Edits to a computed 69-residue minibinder against the recombination protein RecR

The target is RecR from Bacterioplanes sanyensis, a member of a protein family that takes part in recombinational DNA repair; the sequence used may be one domain of it.

Target sequence, RecR: MSKTSALSQLRQQLQRLPGVGENAAARWAQWLLVNRQGQALAEALKLALSLEPCSQCQRLAVGDDCPACADVADAVRVAVVVNEDQADRLLASGYPGYCFICHGRLSPTSGVGPAELGLAKLQQGPWQRVDAFFGDDVEDKATVLFLRQCFKGQAEVYHVTEEDGWRN

Starting binder sequence: MEELYEIYLEVLEERGLDPDDERFRRLFAWLERNFDHFPKMGVDFTEEEIEEFIELFVEAIEEEEEESQ

The two are predicted to dock like this:
Amino acid sequence: MSKTSALSQLRQQLQRLPGVGENAAARWAQWLLVNRQGQALAEALKLALSLEPCSQCQRLAVGDDCPACADVADAVRVAVVVNEDQADRLLASGYPGYCFICHGRLSPTSGVGPAELGLAKLQQGPWQRVDAFFGDDVEDKATVLFLRQCFKGQAEVYHVTEEDGWRN
Amino acid sequence: MEELYEIYLEVLEERGLDPDDERFRRLFAWLERNFDHFPKMGVDFTEEEIEEFIELFVEAIEEEEEESQ
């Protein structure tokens, strides 16, 4: 342990959160410690961290059985999405395949590469069709280009820019 | 790998961009880190595919600068 105080260490870790600056981190740390208001958050965080992401779809903190992977009509089709909200909306609309949640896009400025997105795991699946739900930003296009190379000779990759575009 | 750097320099030169610019140096570092692992995933880019890939990220960096102005 360093000579840094526990408060300083907490503020430092909070400041690493996306969009959280020095002032916000200080306010959050104080709120969490005053009257032990942070106890429930600490317990929830510890529980969530103790649960592995789904080995098939990467949904976070689901533990042993991921309910989203149980009843898939088309077992060789996968939707690749940026976040869990996209996955939830897509499945609610009746998407017939699996969802794979990257939790991001390729981004050199953010330091996010194929490993951070879990693309090696995705590539090892039995996919014949990949629906890549990414927008038209340049980082979106770069991510789709990489996916096309990952599946060259293995699966067809479709760049789907609208939520209901998979029905075509 | 030396071919990756040559392609990176060609893309920057064609666009009139400075390879010593910190943003592009960070891009190359990111490319180098990730491209060392691509063969382990079975991904085998041609030189043209690498060039297209790099051009997209160079465009992303340029767009970020324009939005910051």
């Amino acid at each position: 342990m360093s000579k840094t105080s526990a408060l300083s260490q907490l503020r430092q870790q909070l400041q690493r959160l996306p969009g959280v600056g020095e002032n916000a981190a200080a306010r959050w740390a104080q709120w969490l410690l005053v009257n032990r208001q942070g106890q429930a958050l600490a317990e929830a965080l510890k529980l969530a961290l103790s649960l592995e992401p789904c080995s098939q779809c990467q949904r976070l903190a689901v533990g042993d059985d991921c309910p989203a992977c149980a009843d898939v009509a088309d077992a060789v089709r996968v939707a690749v999405v940026v976040n869990e909200d996209q996955a939830d909306r897509l499945l609610a609309s009746g998407y017939p395949g699996y969802c794979f949640i990257c939790h991001g896009r390729l981004s050199p400025t953010s330091g996010v590469g194929p490993a951070e997105l879990g693309l090696a795991k995705l590539q090892q699946g039995p996919w014949q069709r990949v629906d890549a739900f990414f927008g038209d930003d340049v980082e979106d296009k770069a991510t789709v280009l990489f996916l096309r190379q990952c599946f060259k000779g293995q699966a067809e990759v479709y760049h789907v820019t609208e939520e209901d575009g998979w029905r075509n | 790998m030396e071919e990756l750097y040559e392609i990176y320099l060609e893309v920057l030169e064609e666009r009139g961009l400075d390879p010593d610019d910190e943003r592009f140096r960070r891009l190359f570092a990111w490319l180098e880190r990730n491209f060392d692992h691509f063969p382990k995933m079975g991904v085998d880019f041609t030189e043209e595919e690498i060039e297209e890939f790099i051009e997209l990220f160079v465009e992303a960096i340029e767009e970020e600068e324009e939005e910051s102005q």

All structures and outcomes reported here were computed, and none was measured.

The modelled site on RecR combined helical residues (P108, T109, P114, E116, L119, A120, Q123, V138, E139, K141, A142, L145, F146, Q149 and C150) with loop residues (L106, S107, G111, V112, G113 and K152). It was therefore largely nonpolar, with charged and polar residues among and around the greasy ones. The starting binder met it with helix 2, helix 3 and the loop between them. From helix 2, L27, W30, N34, F38 and M41 lay against the target, while R33 paired with target E116. From the loop came V43 and F45. From helix 3, E49 bonded to Q149 and paired with K152, and E52, F53, L56, F57, E59 and A60 covered the surface from L106 to L145. Each step below was compared with the running best, which at first was the starting design.

1. The first edit was E64->H, near the end of binder helix 3. It was neither favored nor disfavored by the calculation, and the running best was kept. E64 had made only marginal contact with target T109, and H64 made no lasting contact. The swap removed a negative charge, but with so little touching the target on either side of the change, a small effect is unsurprising.

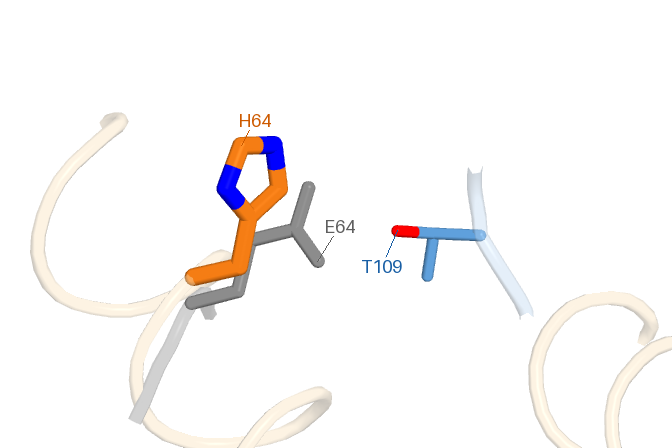
Close-up of E64->H, with the old side chain in gray, the new one in orange and target residue T109 in blue. Each close-up shows one of several predicted models, with close polar atoms joined by dashes; some don't hold up in repeat predictions, and the text doesn't count them.

2. Three edits were made together: R26->S + F38->A + E49->R. By the score the combination was level with the running best, which stayed in place. Position 26 on helix 2 was free of the target before and after. F38 had rested on target P114 and F146, and A38 reached neither. E49 had bonded to Q149 and paired with K152, whereas R49 lay against L145 and Q149; losing the salt bridge fits the charge reversal, since arginine and lysine are both positive. F53 also lost its contact with L106. Why these losses cost nothing overall is not explained by the contacts.

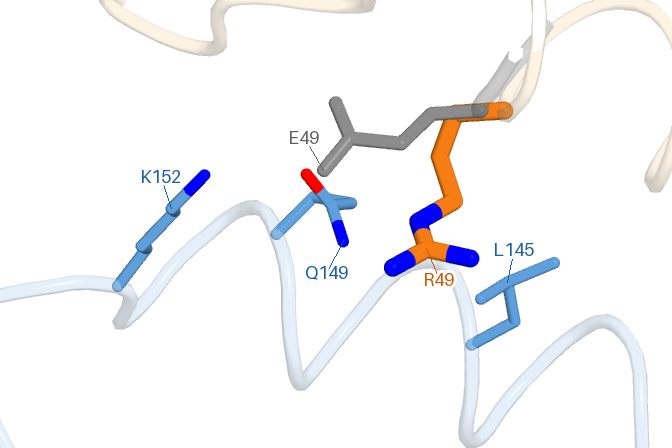
Close-up of E49->R with target residues L145, Q149 and K152.

3. The next set was E3->F + R26->N + S68->N. The calculation put it on a par with the running best, and none of the three was carried forward. All three positions, on helices 1, 2 and 3, lacked lasting target contact both before and after. The only recorded difference was away from the edits, where binder V43 gained contact with target F146. The likely reason for the flat result is that the changes lay outside the interface.

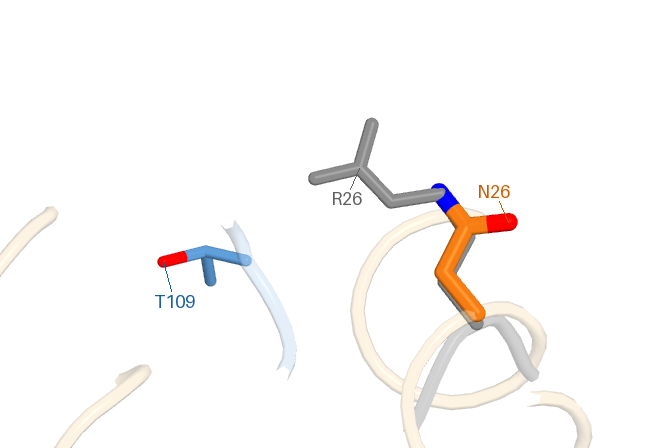
Close-up of R26->N with target residue T109.

4. D44->N changed the loop between helices 2 and 3. The score hardly separated it from the running best, which was retained. D44 had grazed target K152, and N44 grazed Q149 instead. The edit removed a negative charge near a lysine, but the original contact was so slight that there was probably little attraction to lose.

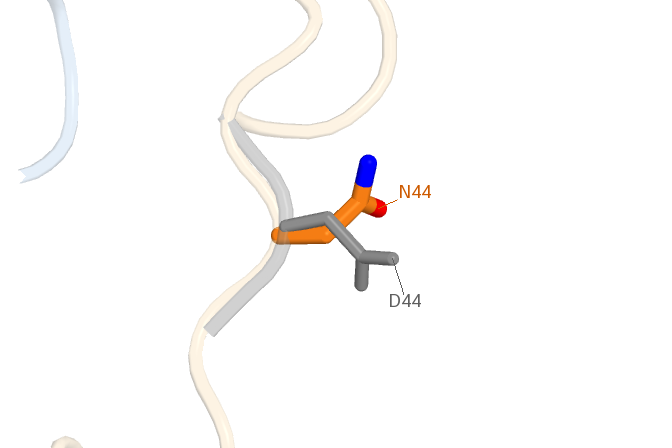
Close-up of D44->N, where no target residue is close enough to be drawn.

5. F38->I replaced an aromatic residue on helix 2 with a branched aliphatic one. It was neither superior nor inferior by the score, so F38 remained. The phenylalanine had touched target P114 and F146, and the smaller isoleucine held neither. As with F38->A, though that edit had company, losing these contacts brought no predicted penalty, which suggests that F38 contributed little here.

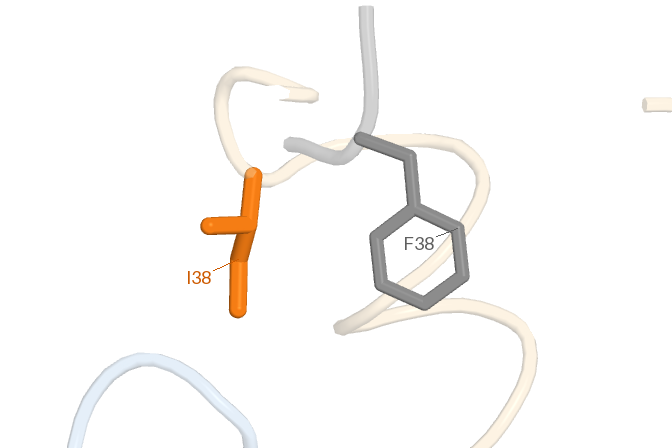
Close-up of F38->I, with the old binder laid onto the new pose and no target residue close enough to be drawn.

6. F57->L shortened a side chain in the middle of helix 3. It was favored by the calculation, and L57 entered the running best. F57 had covered target L106, P108 and A142, while L57 kept only P108. Elsewhere, V43 gained F146, E64 came against T109 but also near the like-charged E139, and the M41 backbone lost its hydrogen bond to Q123. A plausible reading is that the smaller nonpolar side chain suits this spot better, even with fewer direct contacts.

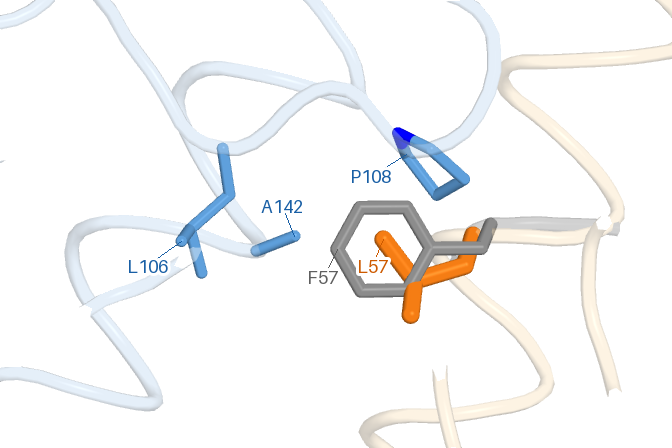
Close-up of F57->L with target residues L106, P108 and A142.

7. L56->M was tried next to the new L57. The calculation showed no clear preference, and L56 stayed. Leucine had lain against target V138, K141 and A142; methionine kept all three and added L145, while the M41 backbone regained its bond to Q123. Both side chains are nonpolar and similar in size, which may be why the exchange was close to neutral despite the extra contacts.

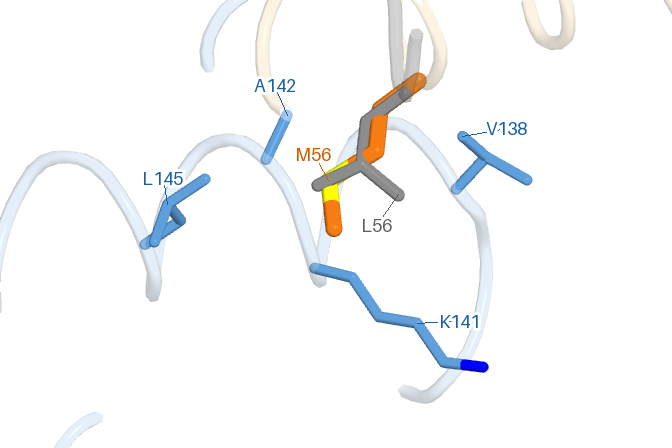
Close-up of L56->M with target residues V138, K141, A142 and L145.

8. L56->V tested a smaller side chain at the same position. Again the result was about equal to the running best, and leucine was kept. V56 held the same target residues, V138, K141 and A142, while V43 lost its contact with F146. The preserved nonpolar contact probably accounts for the small effect.

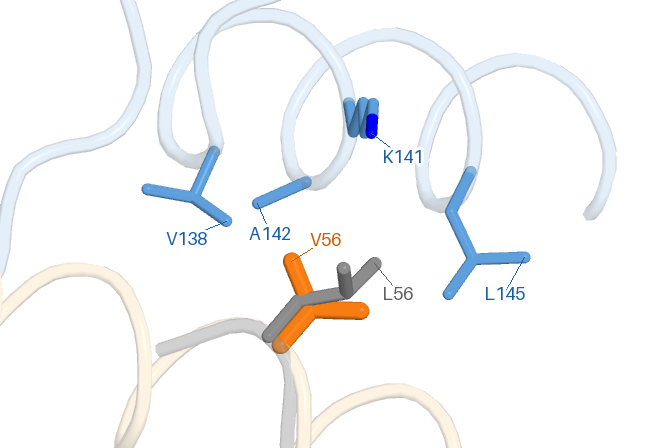
Close-up of L56->V with target residues V138, K141, A142 and L145.

9. H37->T + L56->Y + E64->H were made together. The set was superior by the score, and all three edits were carried forward. Position 37 had no lasting target contact with either residue. Y56 kept V138, K141 and A142 and added L145. H64 stayed against T109 but gave up the hydrogen bond E64 had made there, along with the negative charge close to target E139. L57 also gained A142. Relief of that like-charge approach may have helped, as may the larger aromatic residue at 56, but this step cannot divide the credit.

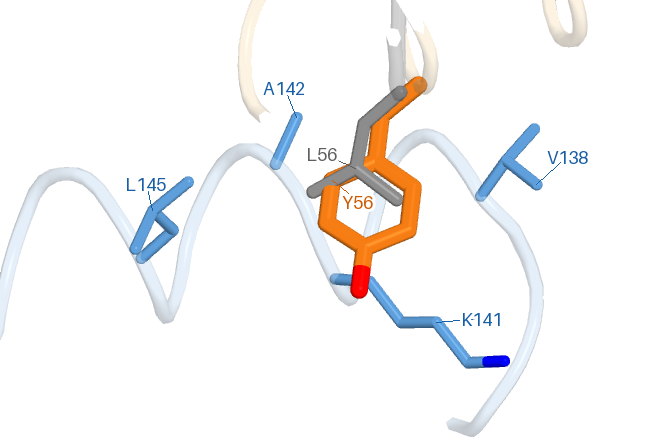
Close-up of L56->Y with target residues V138, K141, A142 and L145.

10. I61->V trimmed a nonpolar residue on helix 3. It was favored by the calculation, and V61 joined the running best. Both side chains only brushed target T109. Meanwhile R33 lost its bond to the G111 backbone and its salt bridge with E116, and E49 lost its salt bridge with K152. The contacts therefore do not explain the gain, and if anything they point the other way.

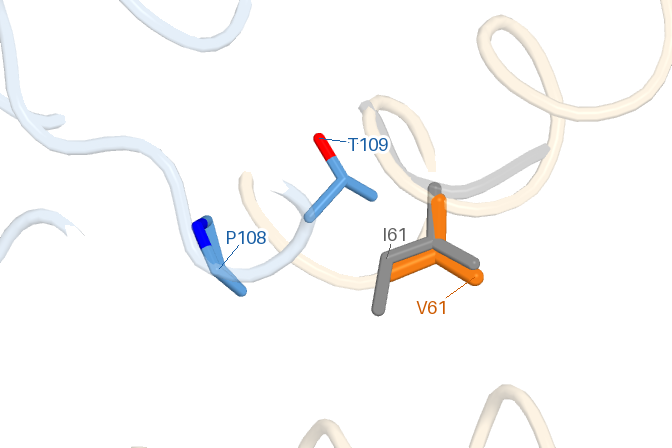
Close-up of I61->V with target residues P108 and T109.

11. T37->I + D44->W + F53->M were combined. This set was disfavored by the calculation, and none of it was kept. I37 remained clear of the target, and W44 made only passing contact with Q149 and K152. M53 held A142, L145 and F146 but lost the L106 contact that F53 had made. M41 lost P114, although its backbone gained a bond to Q123. Replacing the aromatic ring at 53 could have contributed, but the three effects cannot be separated.

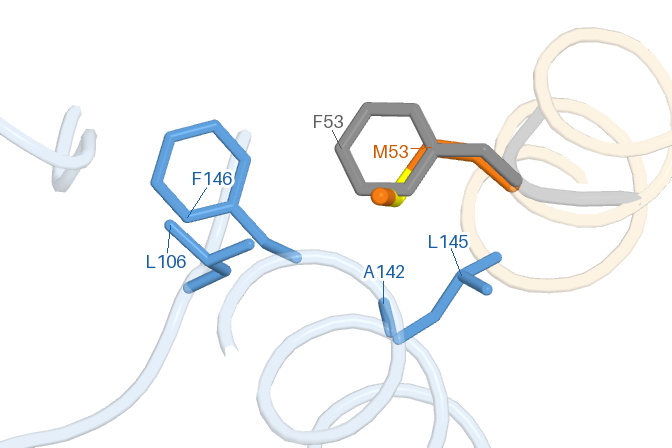
Close-up of F53->M with target residues L106, A142, L145 and F146.

12. F45->Y added a hydroxyl group to the aromatic residue in the loop before helix 3. It was inferior by the score, and F45 was retained. F45 had lain against target F146 and Q149, but Y45 held neither, and neighboring V43 also lost both of those residues. A regained salt bridge between E49 and K152 did not offset this. The added polarity probably suits a place beside F146 less well than plain phenylalanine does.

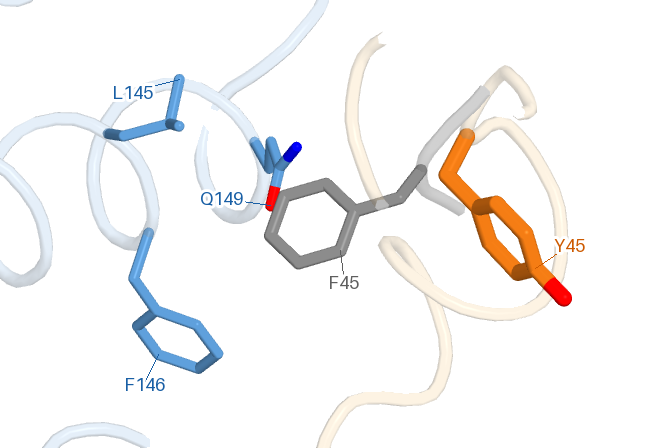
Close-up of F45->Y with target residues L145, F146 and Q149.

13. D20->E + W30->Y + P39->K formed the next set. The calculation ranked it level with the running best, which was left unchanged. Positions 20 and 39 made no lasting target contact in either form. W30 had covered L106, P108, G111, V112 and G113 and bonded to the V112 backbone. Y30 exchanged L106 for S107 and kept the rest, including that bond. Tyrosine is also aromatic and polar enough to hydrogen bond, which may be why the change was tolerated in this company.

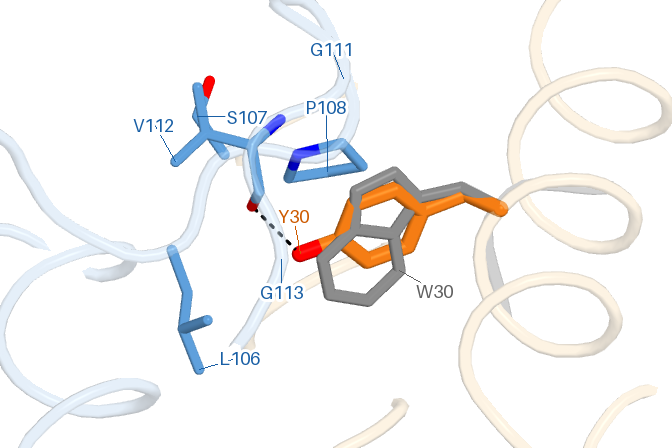
Close-up of W30->Y with target residues L106, S107, P108, G111, V112 and G113.

14. M41->L + F45->R + Y56->A altered three contact positions at once. The set was strongly disfavored by the calculation and was dropped. L41 kept F146 and gained C150 but lost P114, L119 and A120. R45 kept Q149, with a hydrogen bond, but left F146. A56 retained only A142 of the four residues Y56 had covered, and V43 lost all its contacts. New bonds from the D44 and E49 backbones did not make up for this. The loss of nonpolar and aromatic surface is the likely cause, though no single edit can be blamed.

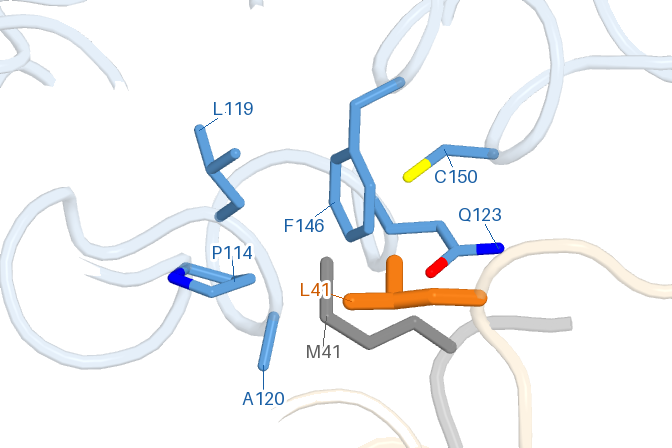
Close-up of M41->L with target residues P114, L119, A120, Q123, F146 and C150.

15. E65->M put a nonpolar residue near the end of helix 3. The score barely moved, and E65 stayed. Neither side chain had a lasting contact with the target, so the change in charge probably had little at the interface to act on.

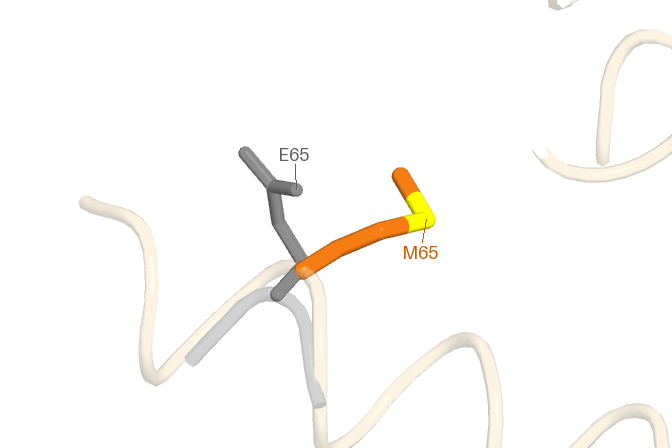
Close-up of E65->M, where no target residue is close enough to be drawn.

16. D20->E, seen earlier in a set, was now made alone in the loop before helix 2. It too was about equal to the running best and was not adopted. Both residues are acidic and both were clear of the target, which fits the lack of effect. The M41 backbone gained a bond to Q123 without any clear predicted benefit.

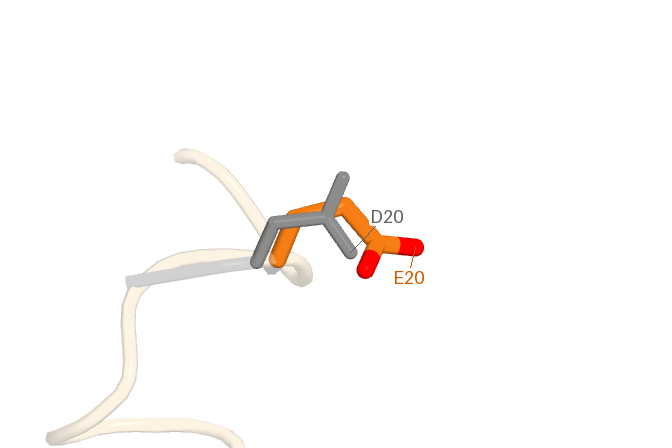
Close-up of D20->E, where no target residue is close enough to be drawn.

17. Y56->F removed only the hydroxyl group from the tyrosine on helix 3. It was disfavored by the calculation, and Y56 was kept. F56 still lay against V138, K141 and A142 but lost L145. The M41 backbone bond to Q123 and the E49 salt bridge with K152 both appeared, yet the result was worse. The inference is that tyrosine's polar group matters here, beyond its aromatic ring.

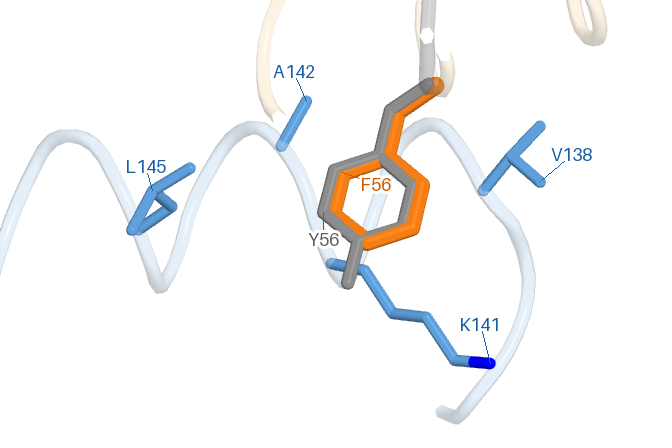
Close-up of Y56->F with target residues V138, K141, A142 and L145.

18. F38->Y + F53->M + L57->R were made together. The set was far inferior by the score, and all three edits were discarded. In the running best, F38 touched F146, F53 covered L106, A142, L145 and F146, and L57 covered P108 and A142. With the edits, the binder could not be placed reliably, so no new contacts can be read. A positive charge replacing leucine at a nonpolar contact is a likely contributor, but the set does not isolate it.

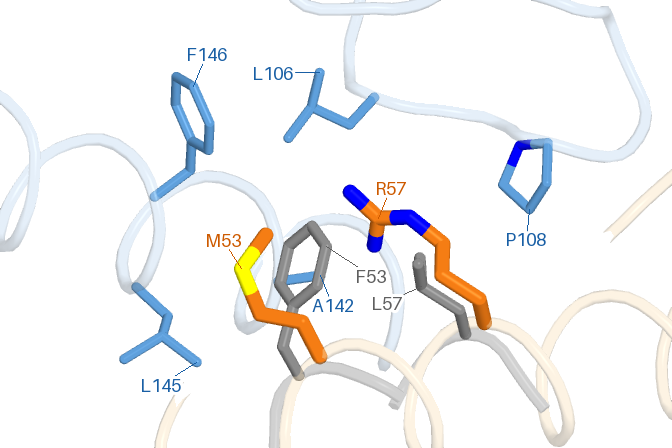
Close-up of F53->M and L57->R with target residues L106, P108, A142, L145 and F146.

19. L57->F restored the starting residue at position 57 within the improved design. It was disfavored by the calculation, and L57 remained. F57 kept P108 and A142 and added L106, F38 gained P114, and the M41 backbone gained its bond to Q123, while W30 lost L106. More contact again came with a poorer result, in agreement with the earlier F57->L edit, so the bulkier ring probably fits less well here.

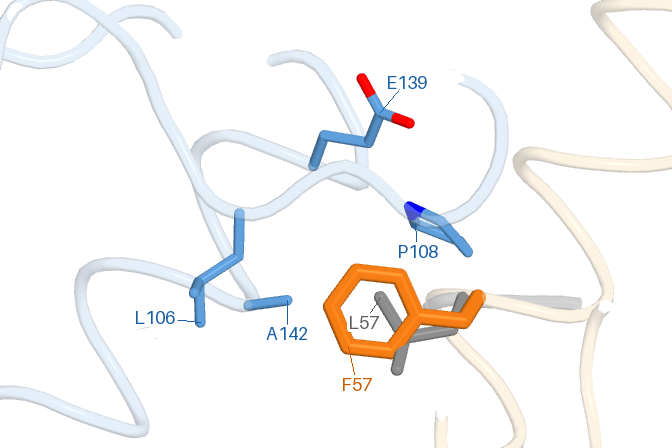
Close-up of L57->F with target residues L106, P108, E139 and A142.

The overall best was the design reached at step 10, which carries H37->T, L56->Y, F57->L, I61->V and E64->H. It was far superior to the starting design by the score, and its predicted interface was confident.

Final binder sequence: MEELYEIYLEVLEERGLDPDDERFRRLFAWLERNFDTFPKMGVDFTEEEIEEFIEYLVEAVEEHEEESQ

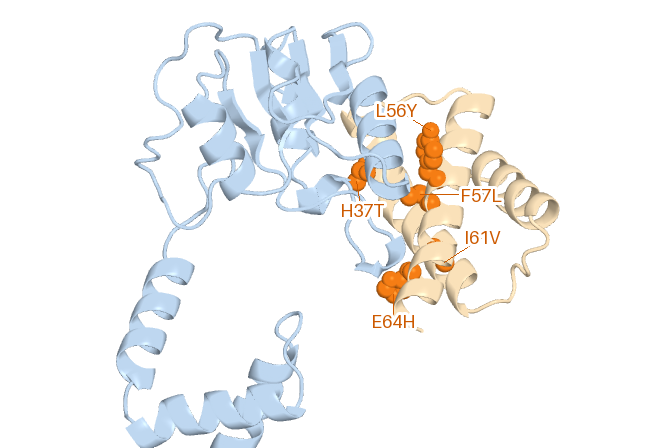
The whole final complex, with the target in pale blue, the binder in pale orange and the side chains that differ from the start as orange spheres.

What this target wants from a binder, as far as the predictions show, is a well-fitted nonpolar and aromatic face from helices 2 and 3 and the loop between them. The clearest case is position 57, beside target P108 and A142, where leucine was preferred to phenylalanine in both directions of the exchange; arginine appeared there only in a set that failed badly. At position 56, against V138, K141, A142 and L145, the predictions favor tyrosine. Phenylalanine was worse when tested alone, and alanine fell within a strongly disfavored set. At position 45, beside F146 and Q149, phenylalanine was preferred to tyrosine, and arginine did poorly in company.

Other positions are less certain. An aromatic residue at 30 seems suitable, since tyrosine replaced tryptophan without clear loss, though in a set. Phenylalanine at 53 looks worth keeping, but methionine was tried there only alongside other edits. Valine at 61 was favored over isoleucine for reasons the contacts do not show. Histidine at 64 was neutral alone in the starting design and part of a favored set later. F38 tolerated isoleucine, and alanine in company, so its contacts seem to matter less.

The predictions advise against adding bulk at 57, adding polarity at 45, or stripping the ring or hydroxyl from 56. They also warn against judging a design by its contacts alone: the M41 backbone bond to Q123 and the E49 salt bridge with K152 both appeared in disfavored designs and were missing from the best one. Edits away from the interface, such as those at 3, 20, 26, 65 and 68, brought no clear predicted gain.